Biochemist: A loop cysteine, part of a Cys-x-x-Cys motif, stands out on this face of our target, an HNH domain-containing protein from Armatimonadota. The binder is a nanobody, numbered sequentially rather than by an antibody scheme.

Target: MPSRRRALCVYCGSSEDITVDHVVPLSRAREFRIRRSILDNPSNRVPCCRACNAEKGNMHPRQWLEAHPEYRRRLVASAKYLSDTVRRIAGLD

Starting binder: QVQLVESGGALVQPGGSLRLSCAASGFLFRNYSNRWYRQAPGKEREWVAGMRSINGKKSYEDSVKGRFTISRDDARNTVYLQMNSLKPEDTAVYYCNVISRRHYWGQGTQVTVSS

Structure prediction before any mutation:
């Protein structure tokens, strides 16, 4: 039987306990004056391990990535599909 | 060379307590995110607890909240997992993990909770 490949966390690169993270948290849509449908979209979704998800919580994505330069680097390399809006808010532009 | 060494795993009765240690060489824990994982027989490895690098903020998997505490002793460059009110379901190999440019893992330490 061929082995299955699992997604890697875009932040820390872990293969363990992978879920989905919204780079810009949906709970902050009002704060950014953005329609929820722009954020609840594949262009804002990334593979993320449960550990990073818990560590990030609802932090502003710019602060999260500034605190973790290696996570920022890995995110930029692996998630070229992020929308211009998501990139601007997260400080990736 | 980065090395992580876990210790403190033992056989304990339900309701008991253990403290796991993870000593590091080749880097300083306070500069990086620190995590504990565990792997029970027949299950995939799962995240248990973490401590963020910048402000030391702690996070826990739901089933261990209120029973387990992650902490760090910067003078000894060691991370701990205090485990209280242990249950048979906590039986697993516990792994220390550090994230810098890459993931570093210890060899694991066996915790067995049984009568």
């Amino acid at each position: 039987m061929p082995s299955r490949r699992r997604a890697l966390c875009v932040y820390c690169g872990s293969s363990e306990d992978i879920t989905v993270d919204h780079v810009v948290p949906l709970s902050r849509a009002r704060e950014f004056r953005i329609r929820r449908s722009i954020l609840d979209n594949p262009s804002n979704r990334v593979p993320c391990c449960r550990a990073c998800n818990a560590e990030k919580g609802n932090m502003h994505p710019r602060q999260w990535l500034e605190a973790h330069p290696e996570y920022r680097r890995r995110l930029v390399a692996s998630a070229k599909y992020l929308s211009d809006t998501v990139r601007r808010i997260a400080g990736l532009d | 060379q980065v090395q992580l060494v876990e210790s403190g795993g033992a056989l304990v009765q339900p309701g008991g307590s253990l403290r796991l240690s993870c000593a590091a060489s080749g880097f300083l824990f306070r500069n990086y995110s620190n995590r504990w994982y565990r792997q029970a027989p027949g299950k995939e490895r799962e995240w248990v607890a973490g401590m963020r690098s910048i402000n030391g903020k702690k996070s826990y998997e739901d089933s261990v909240k209120g029973r387990f505490t992650i902490s760090r002793d910067d003078a000894r460059n060691t991370v701990y997992l205090q485990m209280n009110s242990l249950k048979p379901e906590d039986t697993a190999v516990y792994y220390c993990n550090v994230i810098s440019r890459r993931h570093y893992w210890g060899q694991g330490t066996q915790v067995t909770v049984s009568s």

Structural biologist: That is target Cys12, which lies against binder Ile99 and His103. The binder's framework meets target Glu16 and Asp17, and its CDR1 and CDR2 face the target helix bearing Ala51, Ala54 and Glu55. Every structure and binding effect here is computed, not measured.

Biochemist: Binder Ser59, in CDR2, rests on target Ala54. How does binding shift, if at all, with Ser59Gln?

Structural biologist: Predicted binding hardly shifts, so we keep serine. Glutamine reaches target Glu55 as well as Ala54, while binder Tyr37 loses touch with target Glu16. The gain and loss may cancel.

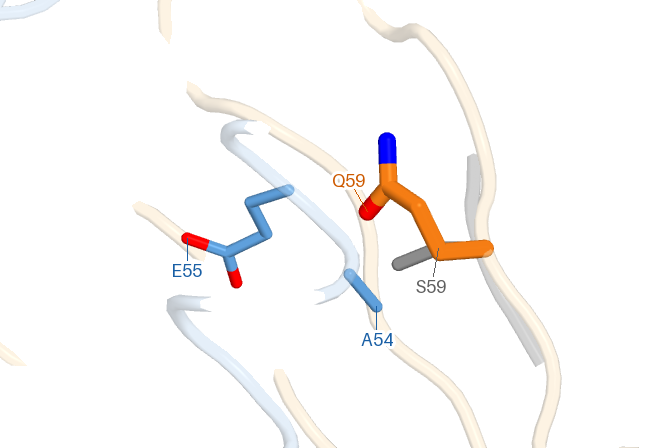
Ser59Gln beside target Ala54 and Glu55, with the old side chain gray, the new one orange and target residues blue. In every panel, a dashed line is a polar contact in that particular model; some don't hold up in repeat predictions, and the text doesn't count them.

Biochemist: Binder Gly50, also in CDR2, just grazes target Glu55. Does Gly50Lys bring stronger binding?

Structural biologist: No, predicted binding weakens sharply, and glycine stays. The mutant has no reliable placement on the target. Lysine could complement a glutamate, but there is probably no room here for a long side chain.

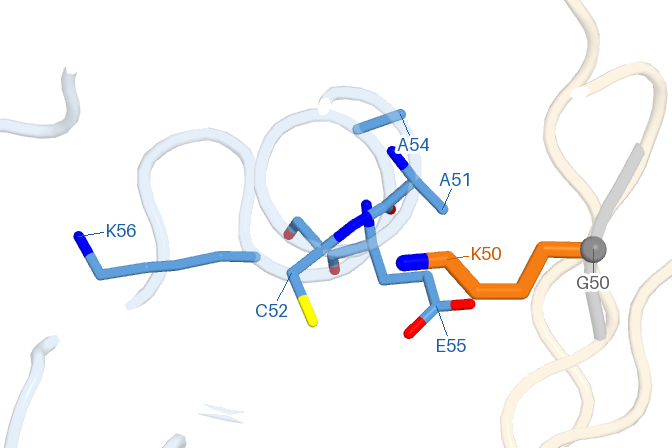
Gly50Lys overlaid on the earlier pose, near target Ala51, Ala54 and Glu55.

Biochemist: Binder Tyr32, in CDR1, makes no consistent contact. With Tyr32Arg, does the binder become less sticky?

Structural biologist: No, it is predicted to be stickier, and this becomes the working design. Arginine makes no consistent contact either, but neighboring Ser33 gains a hydrogen bond to target Glu55. The benefit may be indirect, through loop shape or general attraction to an acidic surface.

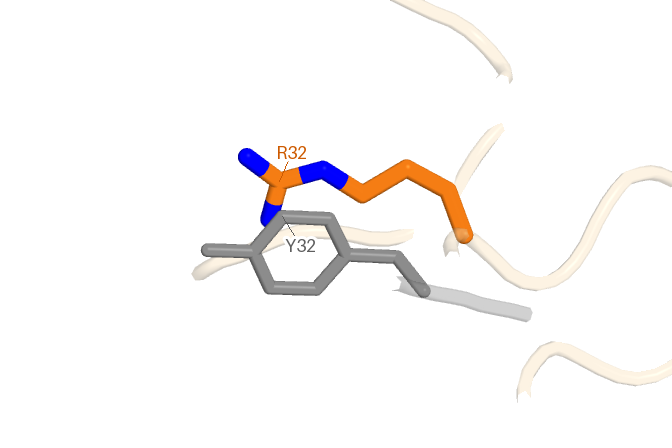
Tyr32Arg, with no target residue close enough to draw.

Biochemist: Binder Arg35, in CDR1, lies against target Ala51 and forms a salt bridge with Glu55. Binder Ile54, in CDR2, touches target Ala67. If we make Arg35Tyr + Ile54Ser, do we lose affinity?

Structural biologist: Yes, predicted affinity falls steeply, and neither is kept. No dependable complex emerges. The pair removes both a positive charge and a hydrophobic contact, so either replacement could be responsible.

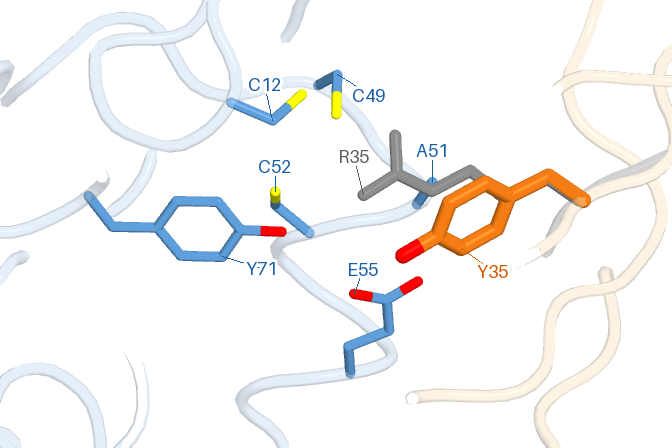
Arg35Tyr overlaid on the earlier pose, near target Cys12, Ala51 and Glu55.

Biochemist: At those same positions, does Arg35Tyr + Ile54Gln make a better or a worse binder?

Structural biologist: A far worse one in the prediction, so we drop it. Its placement is again uncertain. A longer polar side chain at binder position 54 offers no rescue, which casts suspicion on the shared tyrosine without isolating it.

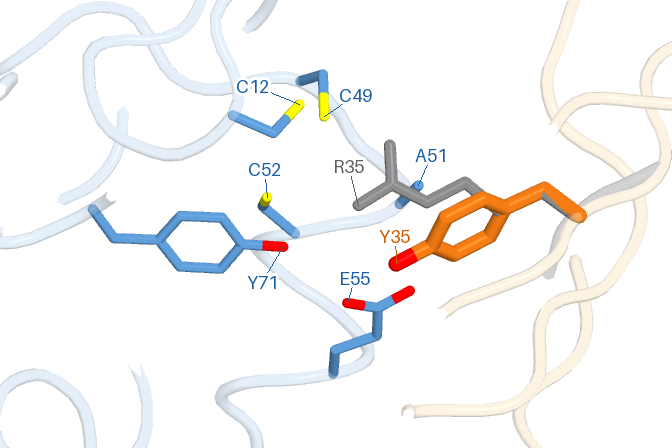
Arg35Tyr from this pair, overlaid on the earlier pose near target Ala51, Cys52 and Glu55.

Biochemist: How does binding shift with Arg35Phe + Ser59Val, which changes that arginine and the binder serine beside target Ala54?

Structural biologist: It shifts far downward in the model, and both are discarded. There is no trustworthy arrangement to inspect. A rigid, neutral ring may substitute poorly for flexible, charged arginine, though valine could contribute.

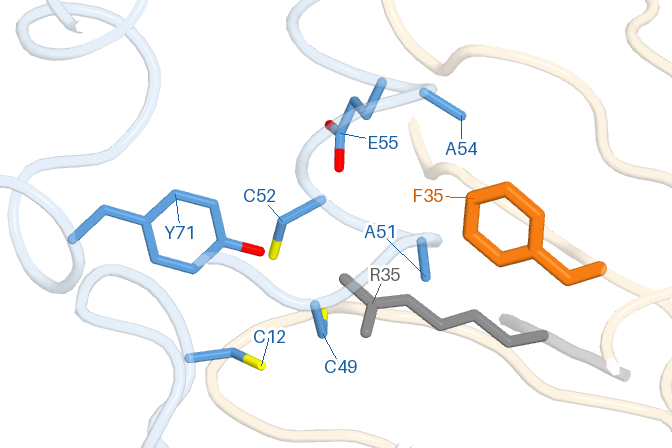
Arg35Phe with target Cys12, Ala51, Ala54 and Glu55.

Biochemist: Binder Ser33, in CDR1, has that hydrogen bond to target Glu55. Does Ser33Ala bind more strongly than the working design?

Structural biologist: No, modelled binding weakens, so serine remains. Alanine only brushes target Tyr71. It lacks a hydroxyl to donate a hydrogen bond to the glutamate, which plausibly explains the loss.

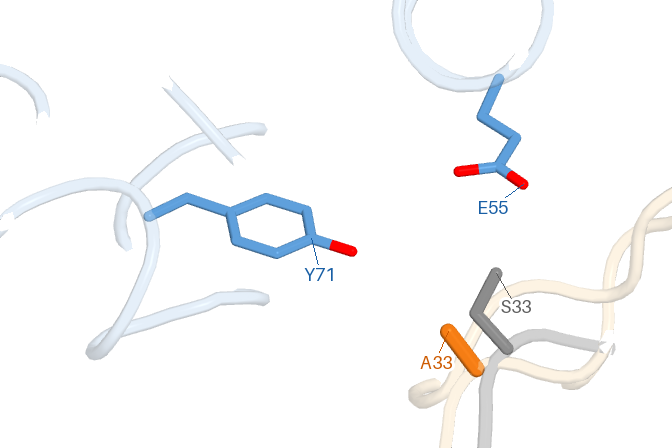
Ser33Ala with target Glu55 and Tyr71.

Biochemist: Take binder Arg35 alone, with its contacts to target Ala51 and Glu55. Is Arg35Gln less sticky?

Structural biologist: Yes, much less sticky by prediction, and arginine stays. The mutant finds no convincing position, so replacing this residue is enough to do the damage. Glutamine is polar but shorter and neutral, suggesting that arginine's reach, charge or both matter.

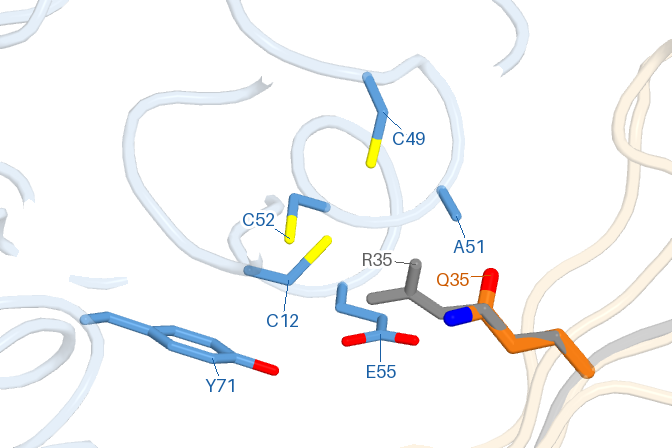
Arg35Gln overlaid on the earlier pose, near target Cys12, Ala51 and Glu55.

Biochemist: Binder Arg52, in CDR2, hydrogen-bonds to the backbone of target Glu55 and leans on that residue and Met59. If we make Arg52Ser, do we lose affinity?

Structural biologist: No, we are predicted to gain it, and Ser52 joins the working design. Serine scarcely reaches target Glu55, but binder Ile54 now meets target Trp64. Shedding a bulky side chain may let CDR2 settle more comfortably.

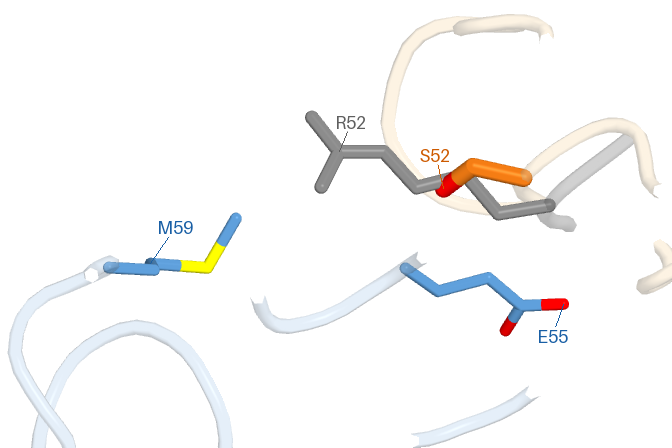
Arg52Ser with target Glu55 and Met59.

Biochemist: Binder Ser33 still hydrogen-bonds to target Glu55. Does Ser33Thr make a better or a worse binder?

Structural biologist: Neither; it is predicted to be comparable, so we retain serine. Threonine only skims target Glu55, His68 and Tyr71. Binder Arg35 loses its salt bridge, and Ile54 leaves target Met59 and Trp64. In possible compensation, binder Ser52 hydrogen-bonds to target Glu55 and binder Ile99 meets target Cys12.

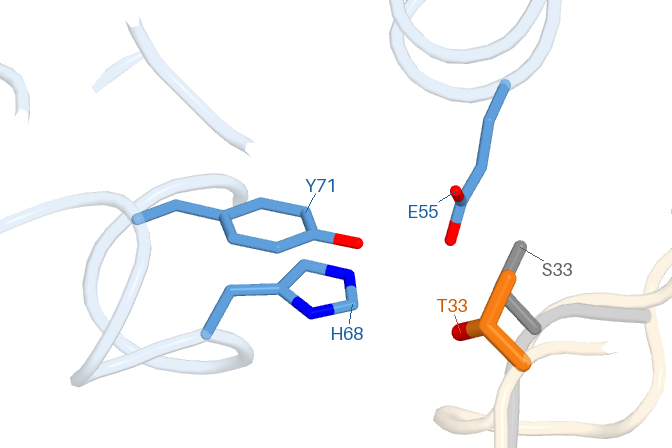
Ser33Thr with target Glu55, His68 and Tyr71.

Biochemist: In the working design, binder Ser59 only grazes target Ala54, and binder Ile99, in CDR3, only grazes target Tyr71. How does binding shift with Ser59Phe + Ile99Tyr?

Structural biologist: Predicted binding shifts upward, and both are carried forward. Phe59 covers target Ala54 and Glu55. Tyr99 sits against target Cys12 and Tyr71 and hydrogen-bonds to Glu70 and Arg74, a patch that seems suited to a ring with a polar tip.

Binder Ser52 gains a hydrogen bond to target Glu55, while binder Ser33 loses its own, Arg35 loses its salt bridge and Ile54 parts from target Met59. This mutant alone cannot tell us which replacement helps.

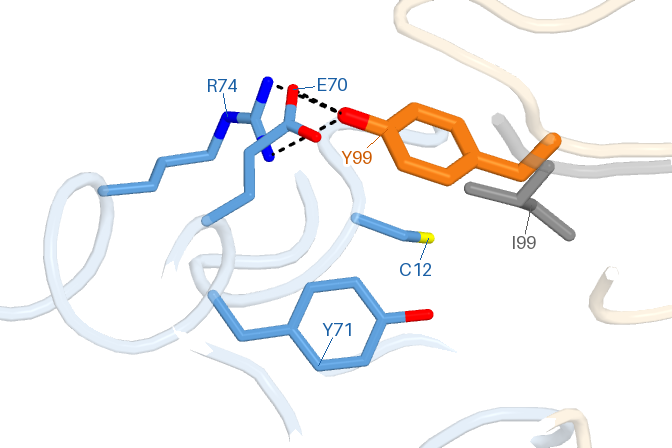
Ile99Tyr with target Cys12, Glu70, Tyr71 and Arg74.

Biochemist: Binder Phe59Ser takes that ring back off target Ala54 and Glu55. Does it bring stronger binding?

Structural biologist: No; computed binding roughly matches the working design, which keeps Phe59. Serine hardly contacts target Ala54, and binder Ser33 recovers its hydrogen bond to target Glu55. Since the improvement survives without phenylalanine, Tyr99 probably supplies most of it.

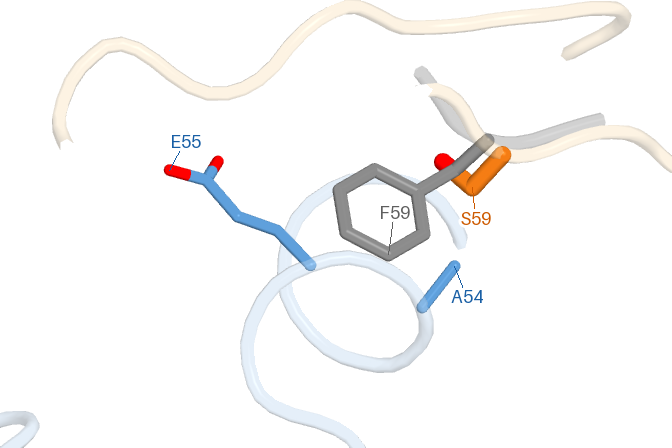
Phe59Ser with target Ala54 and Glu55.

Biochemist: Binder His103, in CDR3, nestles against target Cys12 and Ser14 and hydrogen-bonds to the Cys12 backbone. Is His103Asp less sticky?

Structural biologist: Yes, it is expected to be far less sticky, so histidine stays. Aspartate keeps only a glancing contact with target Ser14. It lacks the ring and ordinarily cannot donate a hydrogen bond, and its charge may be unwelcome beside a target loop carrying Glu16 and Asp17.

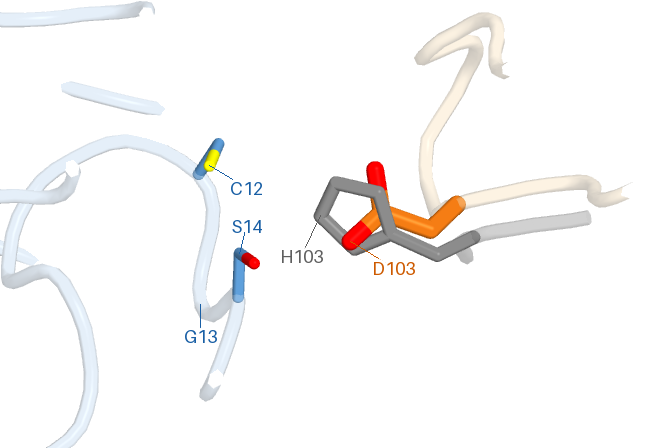
His103Asp with target Cys12, Gly13 and Ser14.

Biochemist: Binder Phe29, in CDR1, has no lasting contact with the target. If we make Phe29Ser, do we lose affinity?

Structural biologist: No, predicted affinity is kept, though without a gain we leave Phe29 in place. Serine does not engage the target either, so the ring appears dispensable for this interface.

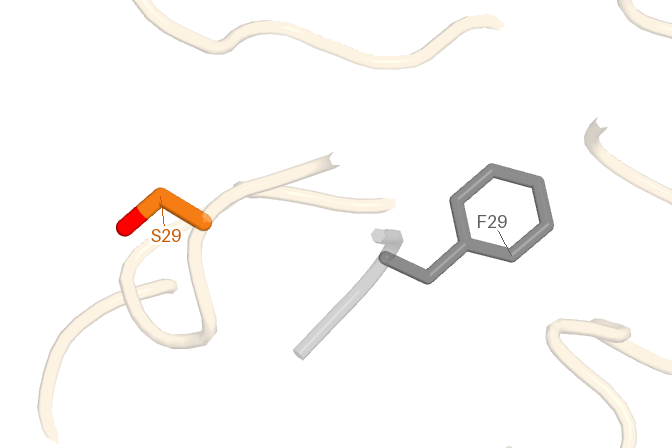
Phe29Ser, with the old binder overlaid on the new pose and no target residue near enough to draw.

Biochemist: Its CDR1 neighbor Leu28 also lacks a regular partner on the target. Does Leu28Asn make a better or a worse binder?

Structural biologist: Neither; it stays comparable in the model, and we keep leucine. Asparagine finds no partner either, consistent with this stretch lying outside the interface.

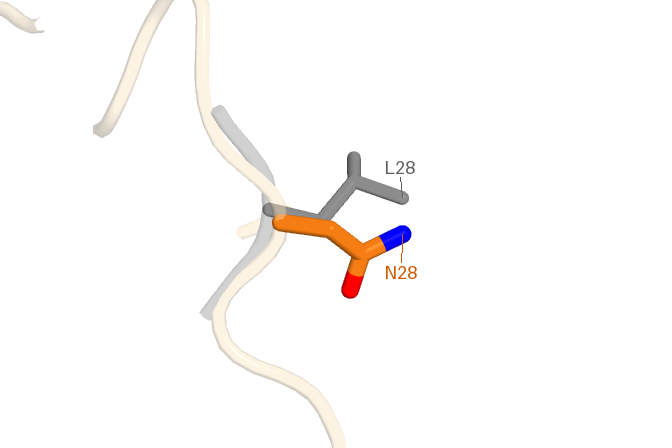
Leu28Asn, with no target residue within drawing range.

Biochemist: Binder Arg35 now rests just on target Ala51, while binder His103 holds target Cys12 and Ser14. How does binding shift with Arg35Val + His103Phe?

Structural biologist: It shifts steeply downward in the prediction, and neither is adopted. No credible docking emerges. Valine lacks arginine's reach and charge, and phenylalanine cannot make histidine's hydrogen bond. Losing arginine might account for everything, so we cannot judge Phe103 separately.

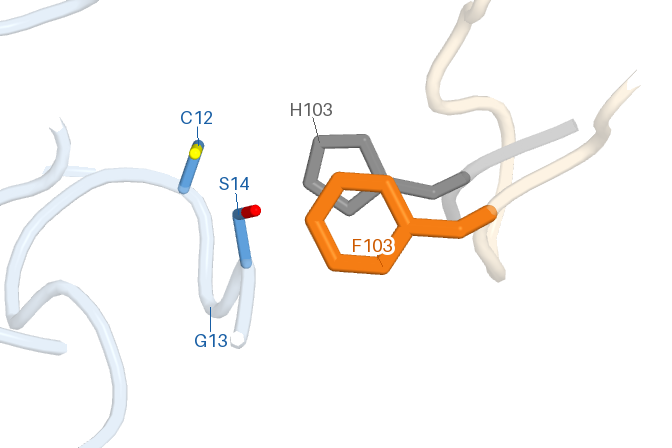
His103Phe overlaid on the earlier pose, near target Cys12, Gly13 and Ser14.

Biochemist: Binder Ser33 now lightly touches target Glu55 and Tyr71, and binder Phe59 lies on target Ala54 and Glu55. Does Ser33Glu + Phe59Tyr bring stronger binding?

Structural biologist: No, predicted binding weakens greatly, and the working design stands. Glu33 presses against target Tyr71, and Tyr59 against target Glu55, Ala67 and His68. Those contacts do not explain the drop. Repulsion between the new glutamate and target Glu55 is plausible, but neither replacement is tested alone.

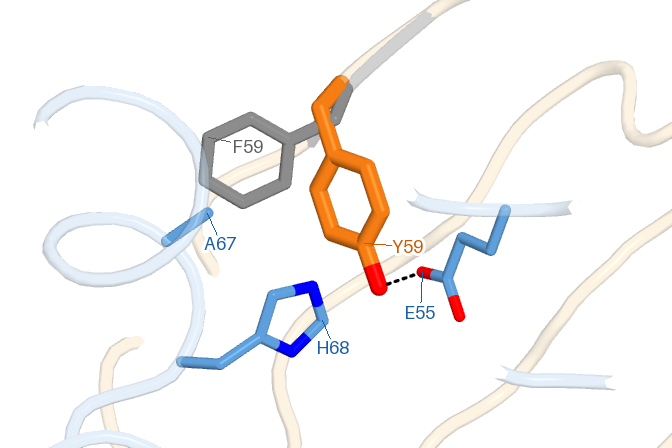
Phe59Tyr near target Glu55, Ala67 and His68, with the old binder overlaid on the new pose.

Biochemist: Which design comes out best overall?

Structural biologist: The one carrying Tyr32Arg + Arg52Ser + Ser59Phe + Ile99Tyr. It is predicted to bind far better than the starting binder, with a confidently modelled interface.

Its sequence: QVQLVESGGALVQPGGSLRLSCAASGFLFRNRSNRWYRQAPGKEREWVAGMSSINGKKFYEDSVKGRFTISRDDARNTVYLQMNSLKPEDTAVYYCNVYSRRHYWGQGTQVTVSS

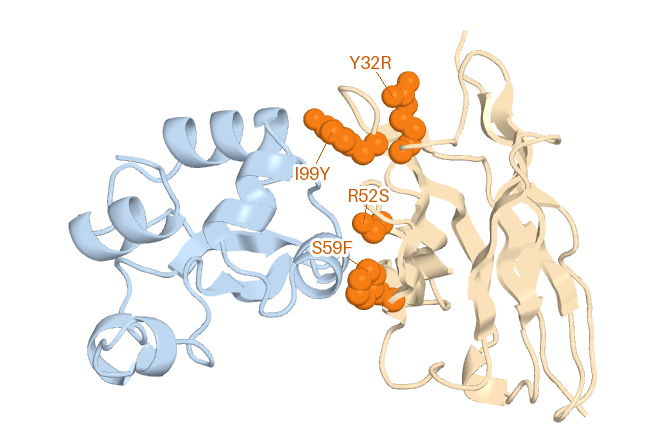
The whole final complex, with the target pale blue, the binder pale orange and the side chains that differ from the start as orange spheres.

Biochemist: So what does this target want from a binder?

Structural biologist: The predictions favor rings that can also hydrogen-bond in CDR3: tyrosine at 99, spanning target Cys12, Glu70, Tyr71 and Arg74, and histidine at 103, against the target's Cys12 loop. They favor arginine at binder position 35, over target Ala51, even when its salt bridge is absent. Around target Glu55 they prefer small binder residues: glycine at 50, serine at 52, and serine or threonine at 33. Binder Arg32 appears to help indirectly.

In the binder's framework, Tyr37, Arg45 and Trp105 surround target Glu16, with the arginine forming a salt bridge. Binder Trp47 lies across target Arg50, Ala51 and Ala54 and makes a backbone hydrogen bond to Asp17. None of these framework residues is varied, and binder Ile54, on target Ala67 and His68, is never varied alone, so their preferences remain open.

Binder positions 28, 29 and 59 tolerate the single replacements tried. The predictions argue against replacing Arg35, putting a long side chain like lysine at 50, swapping Ser33 for alanine, or placing an acid at 103 and possibly at 33.